Side chains at the interface of a minibinder and a YCII-related protein

A glutamate on one of the target's helices meets an arginine and a lysine, each reaching from a different helix of an 89-residue minibinder. The target is a YCII-related domain-containing protein from Pseudonocardia. All structures and binding outcomes here are computer predictions, not measurements.

Target sequence: MAFFTVVWKYTDDTELIDKARGPHGAHLKELIGAGSLRIAGPFEDGTGGILVLEVAGQEELKPLLDEDPYVAQGVVVDTQIYPFKPVLGALAG

Starting binder: SKKEVEDLENEVALLTQMIKHRIEIIEALPKIIERTLEEARAAGEENSPATQAKVQEIQQRVLITKAMLAAKIEAKKEAEAELEAAKKQ

Predicted starting complex, target first:
């Protein structure tokens, strides 16, 4: 399996965020149940969020991200993806 | 009601997209296995325990994704039946 850190920047449109928040949460819960999503949360300043996913590769990652209501409804305005290896901490080994 | 019909139509559309995505993943996973094995061969490690463990993990993702696909297909059938019933009200 491969780990990916995904960093999102959100729109300033709080009405759009509010509309998509419920469906976004449901999507994340499904990914948790499938074992794909290991960590997720917004930054404290509300400007974006981080996800850590454990998947087989980018070919699995891309459809799962594209399906997220925050992506599909335009809450996410920038996406950065960093493959990484968890060497230390709860996800290591 | 017209709102109930609209909500069910949206649900069917979302489930259709989720089914499409799971099929894409299922089709991609064997290709990822092949790439994993090719890289291991180039490193002389195709038969190593670490390589076999990676392949087994990806094979588990296939099974999980197929189970999710089957669940989405069933949910879509149910939503379609509810939609047809709602249209006849």
């Amino acid at each position: 399996m491969a780990f990916f850190t995904v960093v999102w920047k959100y729109t300033d449109d709080t009405e759009l965020i509010d509309k998509a928040r419920g469906p976004h949460g449901a999507h994340l819960k499904e990914l948790i149940g499938a074992g794909s999503l290991r960590i997720a949360g917004p930054f404290e300043d509300g400007t974006g969020g981080i996800l850590v996913l454990e998947v087989a590769g980018q070919e699995e990652l891309k459809p799962l991200l594209d399906e997220d209501p925050y992506v599909a409804q335009g809450v996410v305005v920038d996406t950065q993806i960093y493959p990484f290896k968890p060497v230390l901490g709860a996800l290591a080994g | 009601s017209k709102k109930e019909v609209e909500d069910l139509e949206n649900e069917v559309a979302l489930l259709t997209q989720m089914i499409k995505h799971r099929i894409e993943i299922i089709e991609a996973l064997p290709k990822i296995i092949e790439r994993t094995l090719e890289e291991a061969r180039a490193a002389g490690e195709e038969n190593s325990p670490a390589t076999q463990a990676k392949v087994q993990e990806i094979q588990q993702r296939v099974l999980i994704t197929k189970a999710m696909l089957a669940a989405k297909i069933e949910a879509k059938k149910e939503a379609e039946a509810e939609l047809e019933a709602a249209k006849k009200q």

That glutamate is the target's E30. Each candidate carries mutations in the binder and is compared with the parent sequence, meaning the best design so far.

Problem 1. Binder I25, on helix 1, rests against target E60, P63 and L64. What does I25A do?

Solution. Predicted affinity decreases sharply. The model cannot place the binder reliably, so lost nonpolar packing is only a possible explanation.

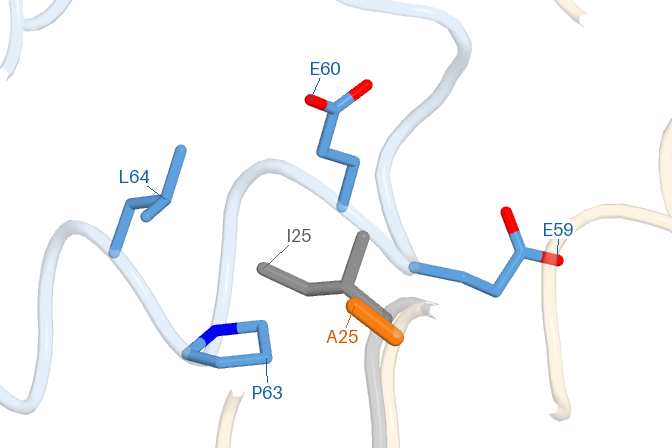
I25A overlaid on the parent's pose near target E59, E60, P63 and L64, with the old side chain gray, the new one orange and target residues blue. Throughout, dashed lines are the polar contacts of just the one model drawn; the description keeps to bonds found in a majority of the models.

Problem 2. Binder R61, on helix 2, touches target M1, hydrogen-bonds to S36 and the A34 backbone, and forms a salt bridge with E60. How does R61I fare?

Solution. By the model, it is far less likely to bind, and no dependable pose emerges. Isoleucine offers neither charge nor side-chain hydrogen bonds, which probably matters here.

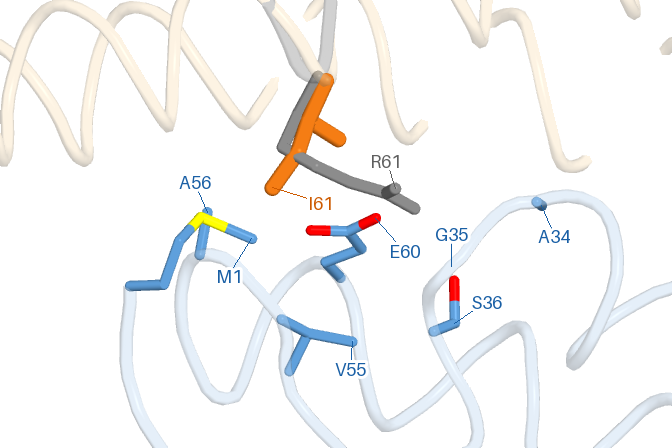
R61I overlaid on the parent's pose near target M1, A34, S36 and E60.

Problem 3. Binder R35, on helix 1, forms a salt bridge with target E59. What follows from R35K?

Solution. A large decrease in predicted affinity follows. K35 makes no lasting target contact, and binder I58 leaves target A56. Lysine keeps the charge, but may lack the reach needed in this parent sequence.

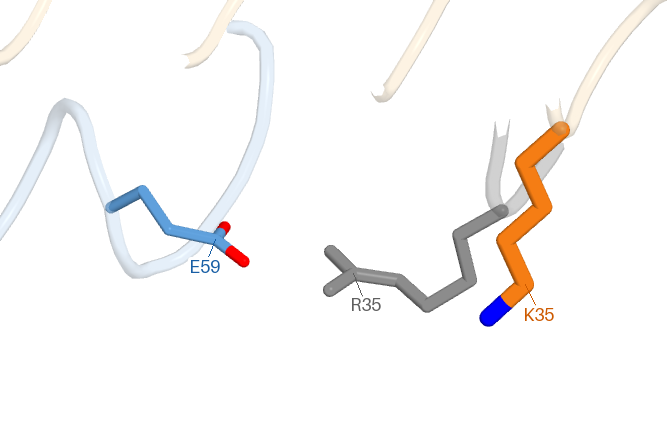
R35K beside target E59.

Problem 4. R61L replaces the binder arginine that contacts target M1, A34, S36 and E60. What is its effect?

Solution. Predicted affinity falls steeply, and the binder's placement is uncertain. Leucine branches differently from isoleucine yet also fares badly, which points to missing polar chemistry more than shape.

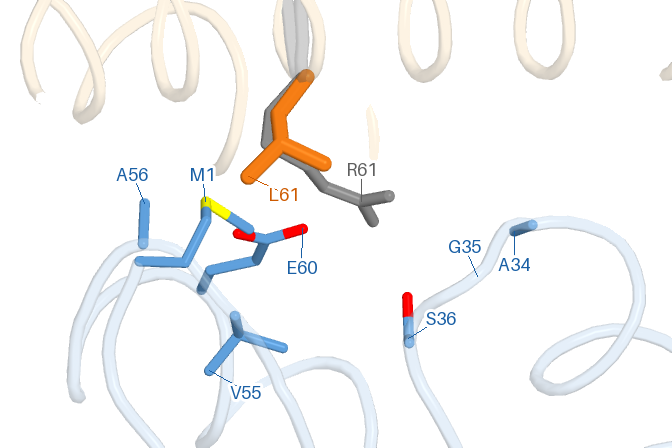
R61L set on the parent's pose near target M1, A34, S36 and E60.

Problem 5. Binder K72, on helix 2, forms a salt bridge with target E30. How does K72N compare?

Solution. The model rates binding much less likely and settles on no clear arrangement. Asparagine, short and neutral, presumably cannot stand in for the charged lysine.

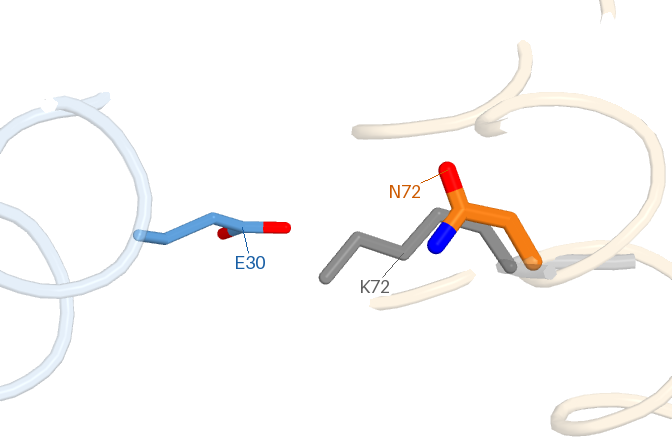
K72N set on the parent's pose beside target E30.

Problem 6. What happens when K72L puts leucine in place of that same partner of target E30?

Solution. Predicted affinity decreases greatly, again without a trustworthy pose. With polar and nonpolar replacements both costly, the lost charge is the likely common cause.

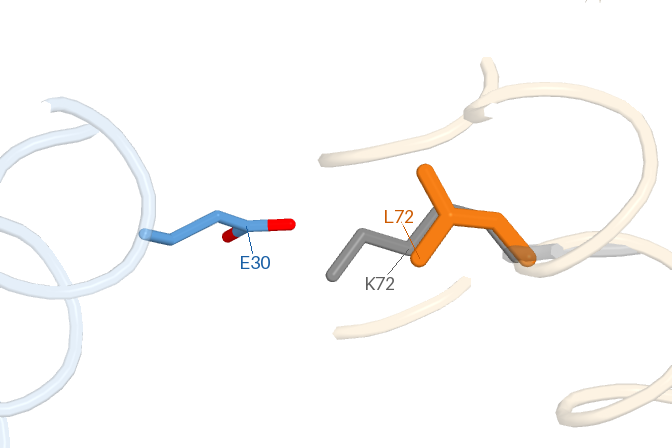
K72L overlaid on the parent's pose beside target E30.

Problem 7. R35N exchanges the binder arginine paired with target E59 for a small amide. What results?

Solution. This candidate is much less likely to bind, by the model. Its position is unresolved, but asparagine plausibly falls short of E59.

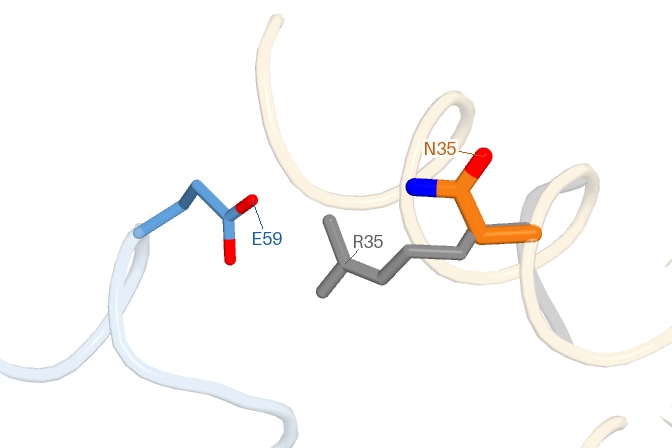
R35N overlaid on the parent's pose beside target E59.

Problem 8. I25Y puts an aromatic ring where the binder's isoleucine meets target E60, P63 and L64. Which way does the prediction move?

Solution. Predicted affinity drops heavily, and no reliable complex is found. Tyrosine may crowd a space that alanine underfilled in this parent sequence.

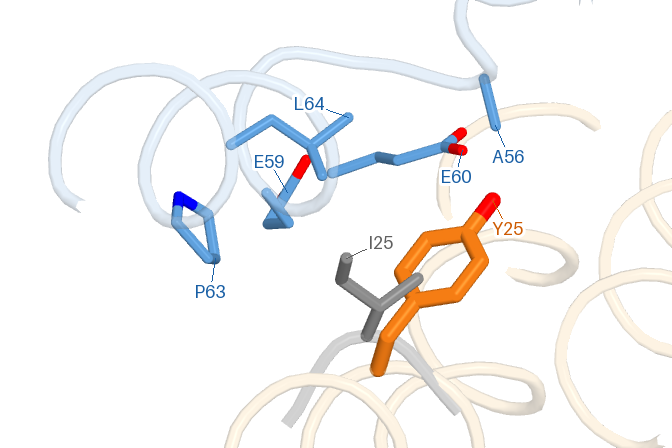
I25Y set on the parent's pose near target E60, P63 and L64.

Problem 9. I25M+R61M alters both the binder's packing against target E60, P63 and L64 and its links to M1, A34, S36 and E60. How does the pair fare?

Solution. Binding becomes far less likely in the model, with no convincing pose. Losing the arginine could suffice, but the effects of the mutations cannot be separated.

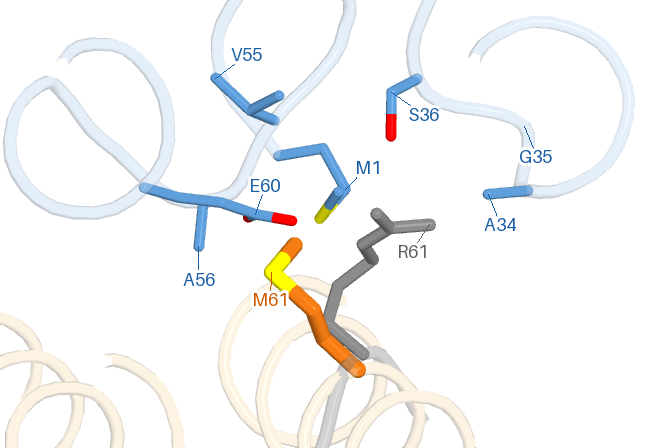
R61M set on the parent's pose near target M1, A34, S36 and E60.

Problem 10. Binder E57 touches target M1 and hydrogen-bonds to its backbone, beside R61's contacts with M1, A34, S36 and E60. What does E57Y+R61H do?

Solution. Predicted affinity decreases sharply. Y57 lies against target M1 and E54, while H61 touches M1 and hydrogen-bonds to E60. Binder I25 loses target P63 and L64, and binder I32 loses E59. A shorter, mostly neutral histidine may shift the interface, though neither mutation is isolated.

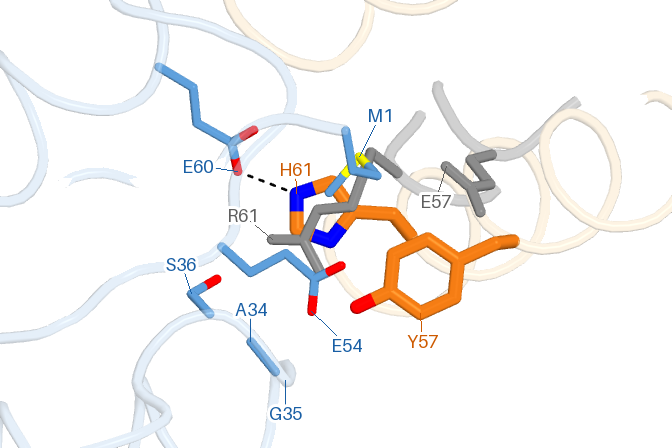
E57Y+R61H among target M1, S36, E54 and E60.

Problem 11. Binder T65, on helix 2, has no consistent contact with the target. What does T65F do?

Solution. Predicted affinity increases, and T65F enters the parent sequence. F65 packs against target A34. Binder L14 gains target P23 and P69, and binder M18 gains H27, although R61 loses its bond to the A34 backbone. The ring probably fills nonpolar space that threonine could not reach.

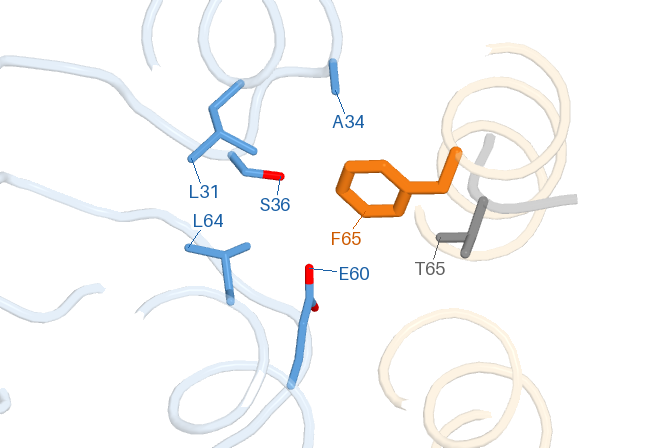
T65F among target L31, A34, S36, E60 and L64.

Problem 12. Binder R61 now touches target M1 and S36, and hydrogen-bonds to S36 and the backbones of G35 and E54. How does R61K compare?

Solution. Predicted affinity is essentially unchanged, so arginine stays. K61 keeps the M1, S36 and E54 contacts and forms a salt bridge with target E60. A long, positive side chain seems to be what counts.

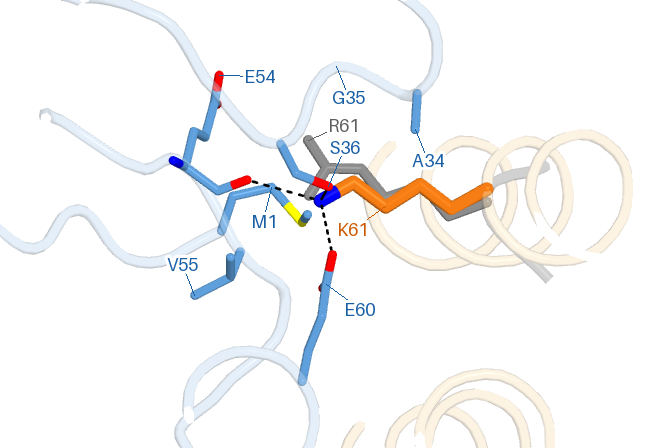
R61K among target M1, S36, E54 and E60.

Problem 13. What happens when R61Y replaces that arginine beside target M1, G35, S36 and E54?

Solution. The model finds binding far less likely. Y61 touches target M1, A56 and E60 and hydrogen-bonds to S36 and E60, but binder L29 loses E60 and binder F65 loses A34. Hydrogen bonds apparently do not make up for a rigid, uncharged ring.

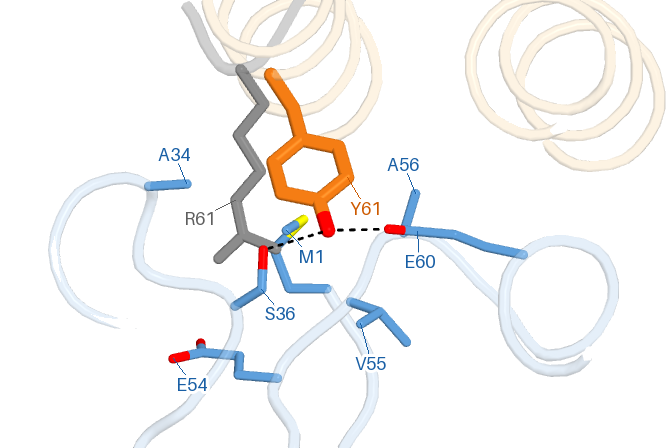
R61Y among target M1, S36, A56 and E60.

Problem 14. Binder I64, on helix 2, leans on target A34. What is the effect of I64E?

Solution. Predicted affinity decreases. E64 only grazes target G33 and A34, although binder R61 regains its bond to the A34 backbone. A carboxylate is probably a poor cover for this small nonpolar patch.

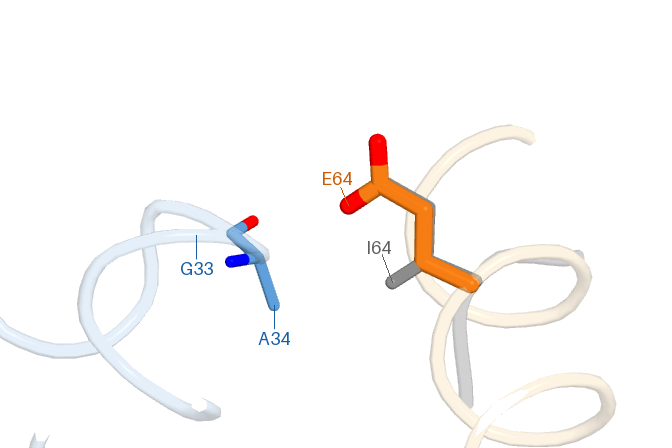
I64E beside target G33 and A34.

Problem 15. Binder E57, on helix 2, touches target M1 and lies near the similarly charged E54. What follows from E57R?

Solution. Predicted affinity holds about level, and the parent sequence stands. R57 keeps M1 and forms a salt bridge with E54, but approaches the target's positive R38, while binder R61 loses M1. These changes may cancel.

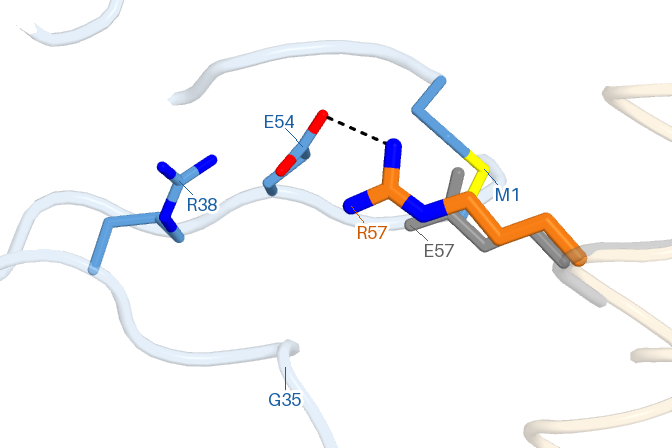
E57R among target M1, G35, R38 and E54.

Problem 16. K72Y substitutes tyrosine for the binder lysine paired with target E30. How does it fare?

Solution. There is a large decrease in predicted affinity. Y72 touches and hydrogen-bonds to E30. Elsewhere, binder H21 gains a hydrogen bond to target E67, and binder R61 and F65 settle against E60, but the L14 and M18 contacts that came with T65F disappear. A neutral hydrogen bond seems an inadequate substitute for the salt bridge.

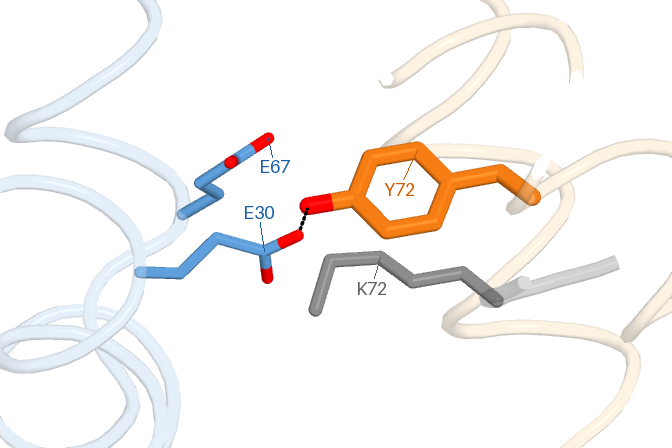
K72Y beside target E30 and E67.

Problem 17. Binder Q17, on helix 1, makes no persistent target contact. What does Q17N do?

Solution. The candidate is more likely to bind, by the model, and Q17N joins T65F in the parent sequence. N17 hydrogen-bonds to the backbone of target D66. New hydrogen bonds also link binder N10 to target Q73 and the binder's R22 backbone to target E67, while M18 loses H27 and E67, and R61 loses its bond to S36. The shorter side chain may hold its amide at a better distance from D66.

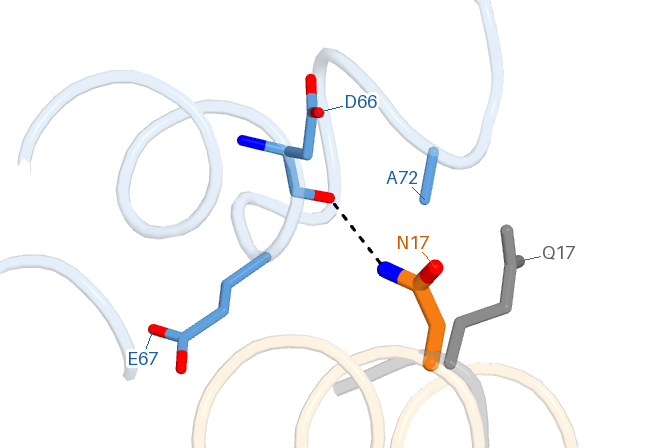
Q17N near target D66, E67 and A72.

Problem 18. Binder R35 pairs with target E59, and binder E57 touches target M1 near E54. What results from R35K+E57M?

Solution. Predicted affinity stays about the same, and neither mutation is kept. K35 again has no stable partner, M57 rests on M1, and binder R61 loses M1. R35K alone was very costly earlier. Removing repulsion from E54 may compensate, or the newer parent sequence may depend less on R35.

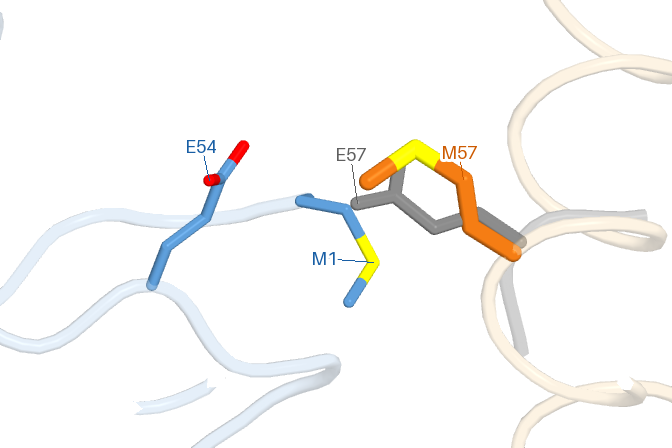
E57M beside target M1 and E54.

Problem 19. Binder I25 contacts target P63 and L64, while binder M68, on helix 2, contacts E30 and A34. How does I25A+M68H fare?

Solution. Predicted affinity increases, and both mutations are kept. A25 still meets P63 and L64, and H68 lies against E30. Binder M18 regains target E67, and R61 recovers its bonds to S36 and the A34 backbone, although R61's contact with M1 and the R22 backbone bond are lost. I25A alone was very costly in the starting binder, so its effect appears to depend on its surroundings. The helices may now seat differently, but neither mutation can be credited separately.

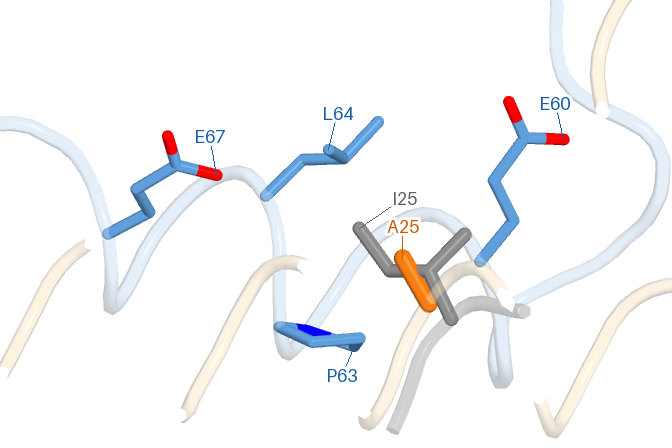
I25A near target E60, P63, L64 and E67.

The best design overall is Q17N+I25A+T65F+M68H. Its predicted affinity is far above that of the starting binder, and its interface is modelled with confidence.

Final binder: SKKEVEDLENEVALLTNMIKHRIEAIEALPKIIERTLEEARAAGEENSPATQAKVQEIQQRVLIFKAHLAAKIEAKKEAEAELEAAKKQ

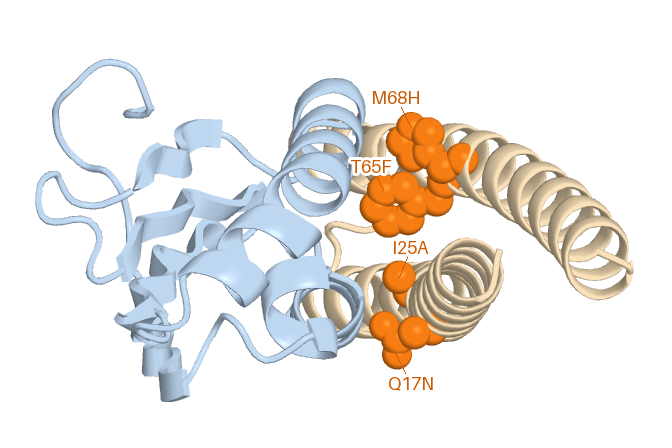
The whole final complex, with the target pale blue, the binder pale orange and side chains that differ from the start as orange spheres.

Against this acidic site, the predictions favor well-placed positive charge. Binder position 61 does best with arginine or lysine, reaching target S36, E60 and the nearby backbone, and position 72 with lysine facing E30. Binder R22 also pairs with target E30 and E67, though it was never varied. Arginine is the safer choice at position 35, opposite target E59, whereas a positive charge at 57 brings no clear predicted gain.

Around these charges, the predictions favor nonpolar cover for target A34 from binder I64 and F65, and asparagine at 17 for the target's D66 backbone. Position 25, against target P63 and L64, suits isoleucine in the starting binder, and alanine is supported only together with N17, F65 and H68. The predictions argue against neutral replacements at 61 or 72, glutamate at 64, asparagine at 35 and tyrosine at 25.